Researcher: A tyrosine sits on a strand at the centre of this site, near an acidic helix. The target is a DUF2750 domain-containing protein from Bacillota: MRRYAYLKEPIKTNKKDYIYKIMLYQTKKDGVYLFMYCKKDAVQCSFDYWYKTVEDVYEDWNDLVNEKGWISIDDPLPYCQHDAFLPIRVKGRDIGEPQWGKLEILENGKWKEYISD

The starting nanobody, numbered sequentially rather than by an antibody scheme, is: EVQLVESGGGLVQPGGSLRLSCAASGFTFSSYDMSWVRQAPGKGLEWIGRIKTSGSTNYNPSLKSLVTISRDNSKNTLYLQMNSLRAEDTATYYCARYKKGARPYGSLGEPPYDYWGQGTTVTVSS

This is the structural model for those sequences.
């Protein structure tokens, strides 16, 4: 289960960037990941945390989330990156031959090269 | 004055377990969020995790399967349980106190800590 939210105010990081949005990803048996994004339109996260429960995420972040609240997004497709807002994967991961550092995106039923930002 | 004193470090074999303690004094321990941070030889600081006054925790995802943070407010003590230790877990381990009102980001912004311990060294070696 995944939900994302925009922050009321951007949070400054130690790398001179700002966090604009977050996503929680609740796994079935391995707790909850929190992904943090440095652009409003970012596809993949810049930072992540792990929590035991979704309630622990809400305790930290609910007062920082803007008036639109948490918005549901579909779980990632098989072999796709869990932190991504688009269906992207490592090339060859679907056949057990991952080419680390090479990403593909699913568009119109076809996988093609993806250049991350 | 505020003091944080880590203990429990030492030599441990790969695959072993170790529990570190941080004894707190000079402040109302139960009123502050706390963190564990480590520094491997020749490396920068790596945030391990945080425990709030409520007992809720959040962790560095790369370490979540290896560590558990707990606190005993009646003993003014913070704990770090480490399991399945590897050579790369060799480091000096520090406890740190969050400033009042600091956000829960560990390594994201300016250091949220106002006091640090002196550290305890863990060496994982056969």
């Amino acid at each position: 289960m995944r939900r994302y939210a925009y922050l009321k105010e951007p949070i400054k990081t130690n790398k001179k960037d700002y966090i604009y949005k977050i996503m929680l990803y609740q796994t079935k048996k391995d707790g909850v990941y929190l992904f943090m994004y440095c652009k409003k339109d970012a596809v993949q996260c810049s930072f992540d945390y792990w929590y035991k429960t979704v309630e622990d995420v809400y305790e930290d972040w609910n007062d920082l989330v803007n008036e639109k609240g948490w918005i549901s997004i579909d779980d990632p497709l098989p072999y796709c990156q869990h932190d991504a807002f688009l269906p992207i994967r490592v090339k060859g991961r679907d056949i057990g031959e991952p080419q680390w550092g090479k990403l593909e995106i699913l568009e119109n039923g076809k996988w093609k090269e993806y250049i991350s930002d | 004055e505020v003091q944080l004193v880590e203990s429990g470090g030492g030599l441990v074999q790969p695959g072993g377990s170790l529990r570190l303690s941080c004894a707190a004094s000079g402040f109302t321990f139960s009123s502050y969020d706390m963190s564990w941070v480590r520094q491997a030889p020749g490396k920068g600081l790596e945030w391990i995790g945080r425990i709030k006054t409520s007992g809720s925790t959040n962790y560095n995802p790369s370490l979540k399967s290896l560590v558990t943070i707990s606190r005993d407010n009646s003993k003014n003590t913070l704990y770090l349980q480490m399991n399945s230790l590897r050579a790369e877990d060799t480091a000096t381990y520090y406890c740190a106190r969050y400033k009042k009102g600091a956000r829960p980001y560990g390594s994201l912004g300016e250091p949220p800590y106002d006091y640090w311990g002196q550290g305890t060294t863990v060496t994982v070696s056969s």

Modeller: That is target Tyr49. Every structure here is computed, and each substitution's effect is inferred from the predicted interface, not measured.

Researcher: Binder Lys52 in CDR2 forms salt bridges with target Glu59 and Asp60, while Pro104 in CDR3 contacts target Tyr49 and Asp60. What would you expect from Lys52 to Thr with Pro104 to Ala?

Modeller: Probably much weaker binding, with no reliable pose. Losing a positive charge and a rigid proline could both matter.

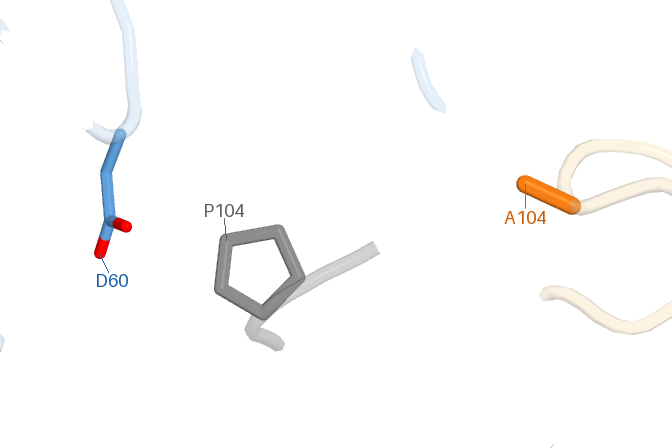
Pro104 to Ala on the earlier pose near target Asp60, with the old side chain gray, the new orange and target residues blue. These views use one predicted model apiece and draw its polar contacts as dashes; some don't hold up in repeat predictions, and the text doesn't count them.

Researcher: Binder Thr57 grazes target Tyr51, and Arg103 pairs with target Asp63 and rests on Leu64. Should I worry about Thr57 to Pro with Arg103 to Lys?

Modeller: No, predicted binding is about the same. Lysine keeps the salt bridge, which may suffice without the Leu64 contact. The start remains the incumbent.

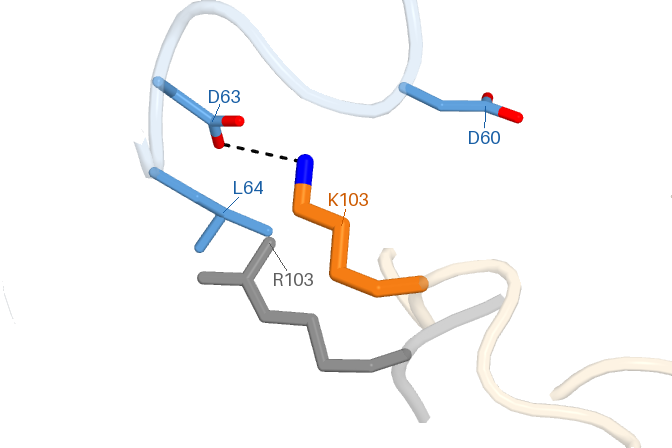
Arg103 to Lys beside target Asp60, Asp63 and Leu64.

Researcher: Binder Asn58 lies against target Tyr51, and Gly106 brushes target Tyr49. Does Asn58 to His with Gly106 to Leu lose or gain affinity?

Modeller: It is predicted to lose a great deal. Its placement is uncertain, but either larger side chain could crowd the strand.

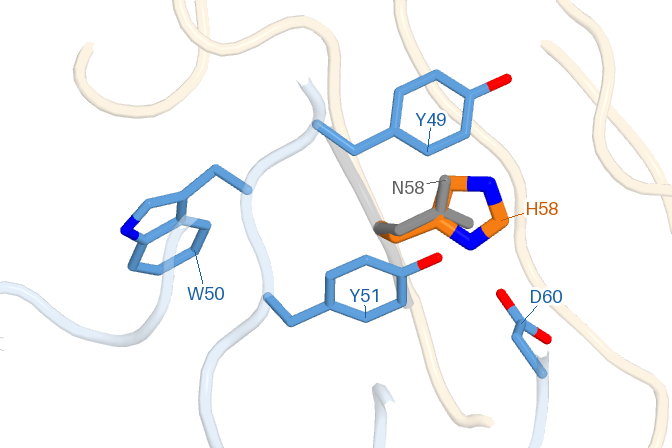
Asn58 to His near target Tyr49, Trp50 and Tyr51.

Researcher: Neither Tyr98 nor Ser107 in CDR3 steadily touches the target. Does Tyr98 to Leu with Ser107 to Asn reduce affinity?

Modeller: No, predicted affinity increases, making this the incumbent. Asn107 grazes target Phe47, and binder Tyr105 gains target Ile19. Binder Leu108 leaves target Met36 and Phe47 and trades its backbone bond to Asn14 for packing. These mixed changes don't clearly explain the gain.

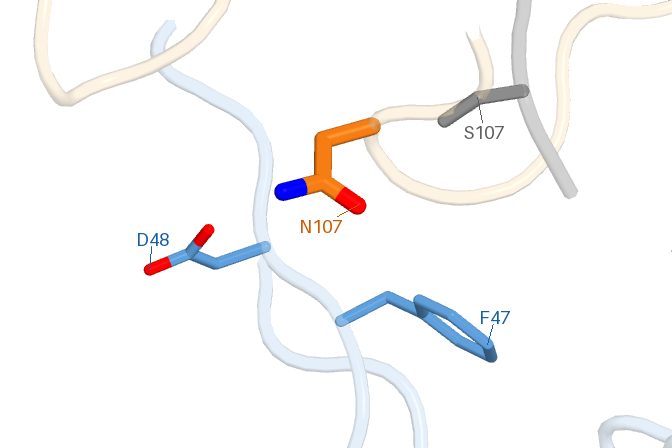
Ser107 to Asn near target Phe47 and Asp48, with the old binder laid onto the new pose.

Researcher: Binder Asn58 and Asn107 touch target Tyr51 and Phe47, respectively. Is Asn58 to Ile with Asn107 to Met predicted to bind more strongly?

Modeller: No, more weakly. Ile58 adds packing against target Tyr49, which Met107 brushes, but binder Arg50 loses its salt bridge to target Asp60. Extra hydrophobic contact may not repay that loss.

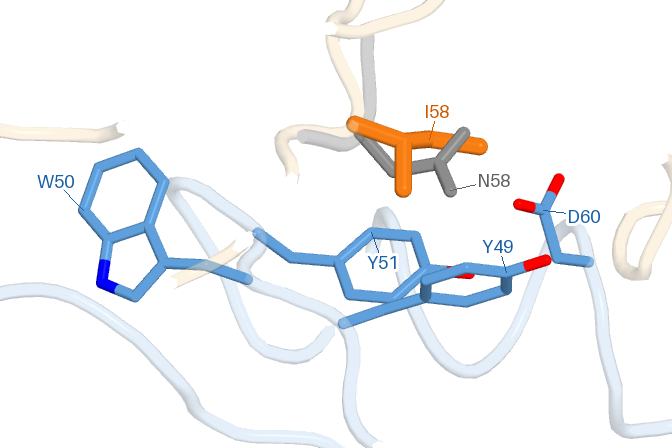
Asn58 to Ile near target Tyr49, Tyr51 and Asp60.

Researcher: Binder Tyr59 packs against target Trp50 and pairs with its backbone; Arg103 contacts target Asp60 and Leu64. What should Tyr59 to Val with Arg103 to Tyr do?

Modeller: Greatly weaken predicted binding. Val59 keeps both interactions, while Tyr103 keeps Leu64 but loses the hydrogen bond to Asp60's backbone. A smaller surface against Trp50 or less charge near the acidic helix might be responsible.

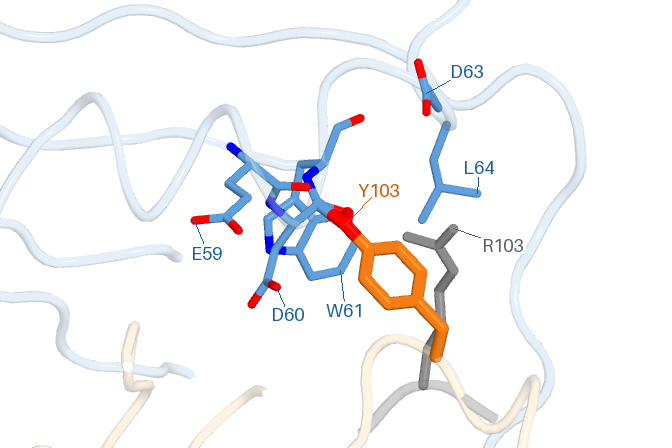
Arg103 to Tyr beside target Asp60, Asp63 and Leu64.

Researcher: Could Asn58 to Glu with Arg103 to Lys wreck binding, given the old residues' contacts with target Tyr51, Asp60 and Leu64?

Modeller: Yes, binding is predicted to worsen sharply, and no dependable pose emerges. Glutamate may be unwelcome near the target's acids, though its effect isn't isolated.

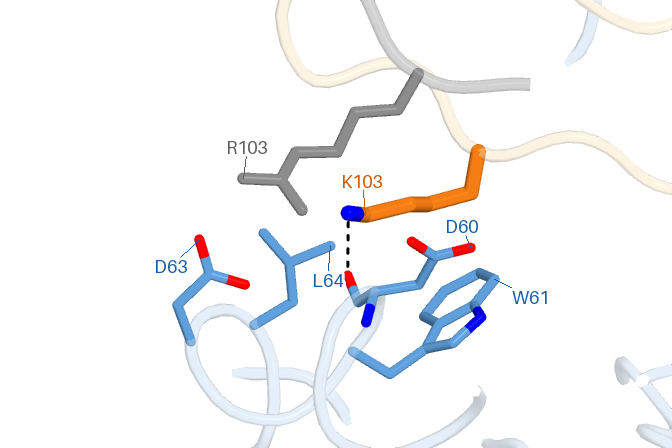
Arg103 to Lys near target Asp60, Trp61, Asp63 and Leu64.

Researcher: Binder Arg50 pairs with target Asp60, and Tyr105 covers target Ile11, Thr13 and Ile19. Does affinity rise or fall with Arg50 to His and Tyr105 to Ala?

Modeller: Computed affinity falls steeply. The candidate can't be placed reliably, but mostly neutral histidine and small alanine would plausibly sacrifice both the salt bridge and the packing.

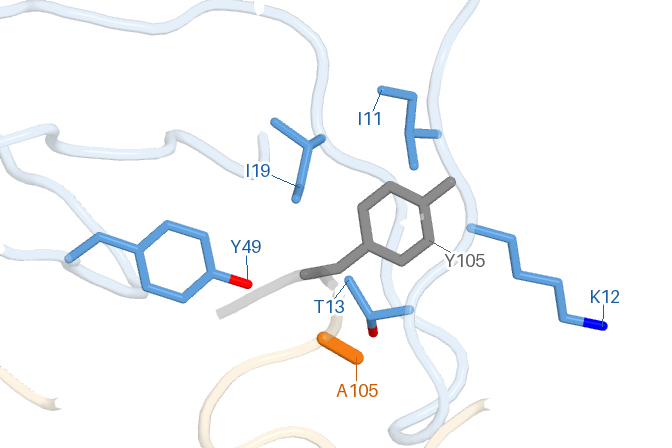
Tyr105 to Ala on the earlier pose, near target Ile11, Thr13 and Ile19.

Researcher: Binder Thr57 skims target Tyr51 and Lys52, and Asn58 leans on that tyrosine. Does Thr57 to Lys with Asn58 to Trp reduce affinity?

Modeller: Yes, predicted affinity drops greatly, leaving the pose uncertain. Repulsion between the lysines and tryptophan's bulk are possible causes.

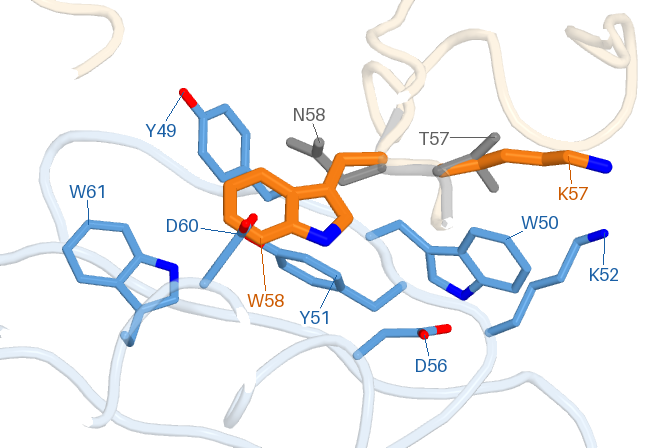
Thr57 to Lys and Asn58 to Trp on the earlier pose, near target Tyr51 and Lys52.

Researcher: Binder Tyr59 holds target Trp50, while Arg103 meets the helix. Is Tyr59 to Ser with Arg103 to Lys predicted to bind more strongly?

Modeller: No, far more weakly, with no trustworthy contacts to read. Lys103 is tolerated in an earlier pairing, so lost aromatic packing is a suspect, though unproven.

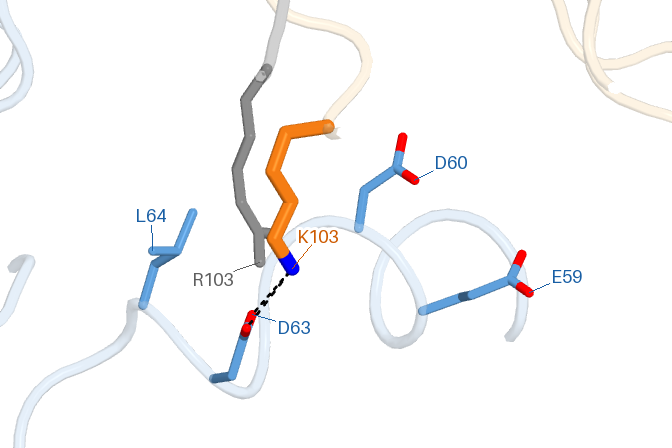
Arg103 to Lys beside target Glu59, Asp60, Asp63 and Leu64.

Researcher: Binder Asn58 meets target Tyr51, and Tyr105 covers target Ile11, Thr13 and Ile19. What do you expect from Asn58 to Asp with Tyr105 to Phe?

Modeller: Probably much weaker binding. The pose is unresolved. Shapes hardly change, so the added negative charge or the missing hydroxyl may matter.

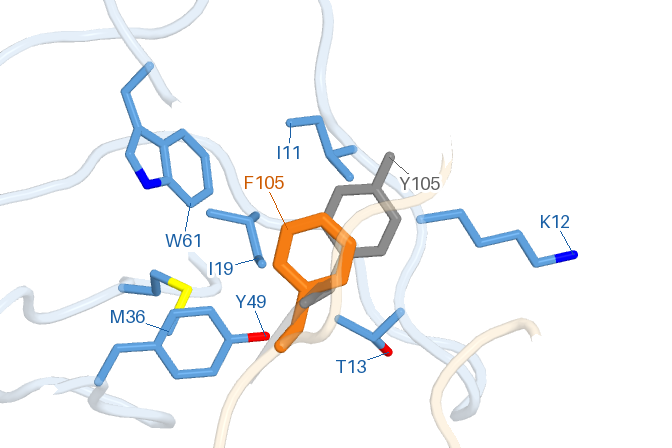
Tyr105 to Phe among target Ile11, Thr13, Ile19 and Tyr49.

Researcher: Binder Pro104 and Gly106 both make backbone hydrogen bonds to target Tyr49. Is Pro104 to Lys with Gly106 to Ala cause for worry?

Modeller: Yes, predicted binding is far worse, with no convincing placement. Proline restricts the backbone and glycine permits unusual angles, so replacing them may distort this turn.

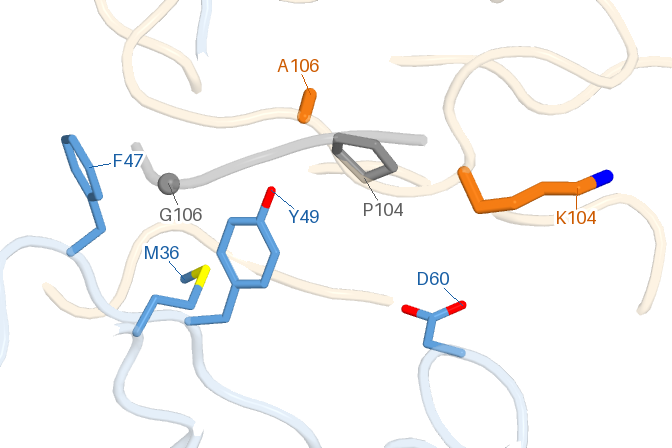
Pro104 to Lys and Gly106 to Ala on the earlier pose, near target Tyr49 and Asp60.

Researcher: Binder Thr57 only skims target Tyr51 and Lys52, and Pro111 grazes target Asn14. Does Thr57 to Ala with Pro111 to Gly lose or gain affinity?

Modeller: It gains greatly in the prediction and becomes the incumbent. Both new residues stay peripheral, but binder Asn107 gains a backbone hydrogen bond to target Asn14 and packs against Phe47, while Leu108 shifts from target Asn14 to Tyr49. A freer CDR3 may settle better, although either substitution could contribute.

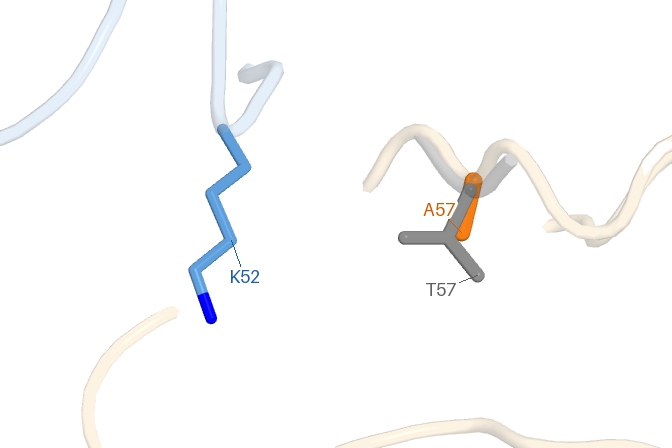
Thr57 to Ala beside target Lys52.

Researcher: Binder Ser56 hydrogen-bonds to target Asp56 and Glu59, and Gly106 to target Tyr49. Does Ser56 to Gly with Gly106 to Ile reduce affinity?

Modeller: Yes, modelled affinity decreases. Ile106 reaches target Thr13, but those hydrogen bonds disappear, as does Asn107's hold on target Asn14 and Phe47. The losses probably outweigh the new packing.

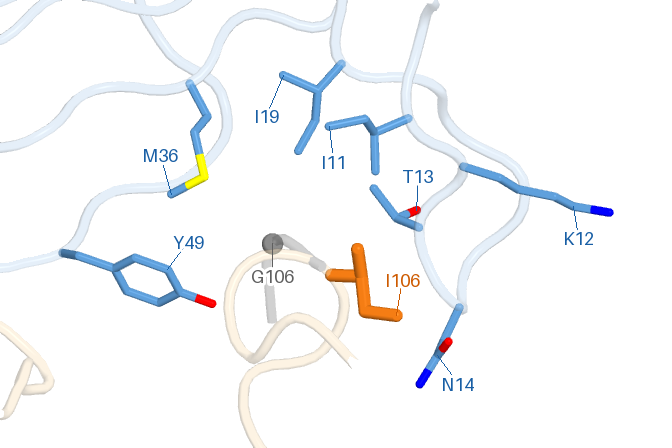
Gly106 to Ile near target Thr13, Asn14 and Tyr49.

Researcher: Binder Asn58 rests on target Tyr51, and Gly111 brushes target Asn14. Is Asn58 to Ser with Gly111 to Pro predicted to bind more strongly?

Modeller: No, far more weakly. Ser58 still meets Tyr51, but binder Asn107 and Leu108 lose their recently gained contacts. That fits proline constraining the loop, without excluding an effect of serine.

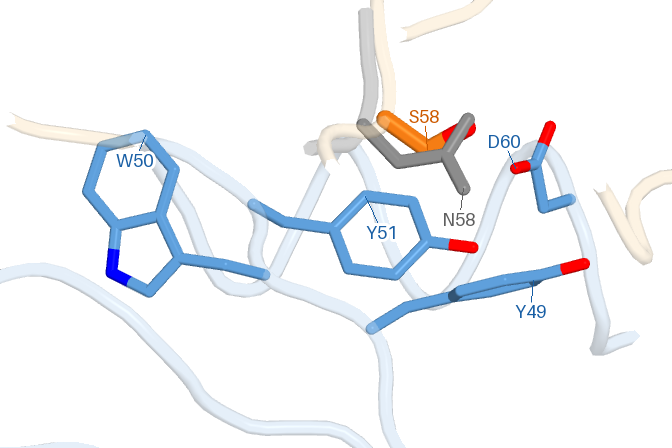
Asn58 to Ser near target Tyr49, Trp50 and Tyr51.

Researcher: Which candidate ranks best overall?

Modeller: The one carrying Thr57 to Ala, Tyr98 to Leu, Ser107 to Asn and Pro111 to Gly. It has a confidently modelled interface and is predicted to bind far better than the start: EVQLVESGGGLVQPGGSLRLSCAASGFTFSSYDMSWVRQAPGKGLEWIGRIKTSGSANYNPSLKSLVTISRDNSKNTLYLQMNSLRAEDTATYYCARLKKGARPYGNLGEGPYDYWGQGTTVTVSS

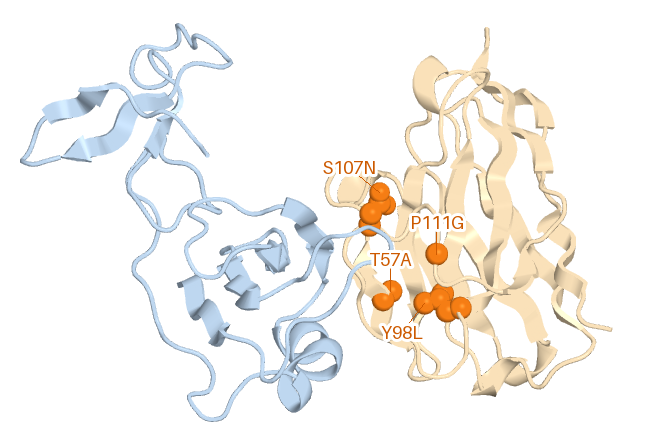
The final complex, with the target pale blue, the binder pale orange and side chains that differ from the start as orange spheres.

Researcher: What does this target want from a binder?

Modeller: The predictions favor positive charges and hydroxyls facing the acidic helix: binder Arg50, Lys52 and Arg103 against target Glu59, Asp60 and Asp63, supported by binder Ser54 and Ser56. Along the strand, they favor binder Trp47 and Leu108 on target Tyr49, aromatic Tyr59 with framework Pro61 and Lys64 on target Trp50, and compact, neutral Asn58 on target Tyr51. In CDR3, they favor glycines at 106 and 111, with Asn107 reaching target Asn14 and Phe47.

They disfavor removing those positive charges, shrinking binder Tyr59 or Tyr105, disturbing the Pro104 turn, or replacing Asn58. Because the substitutions come in pairs, each single-position preference remains an inference.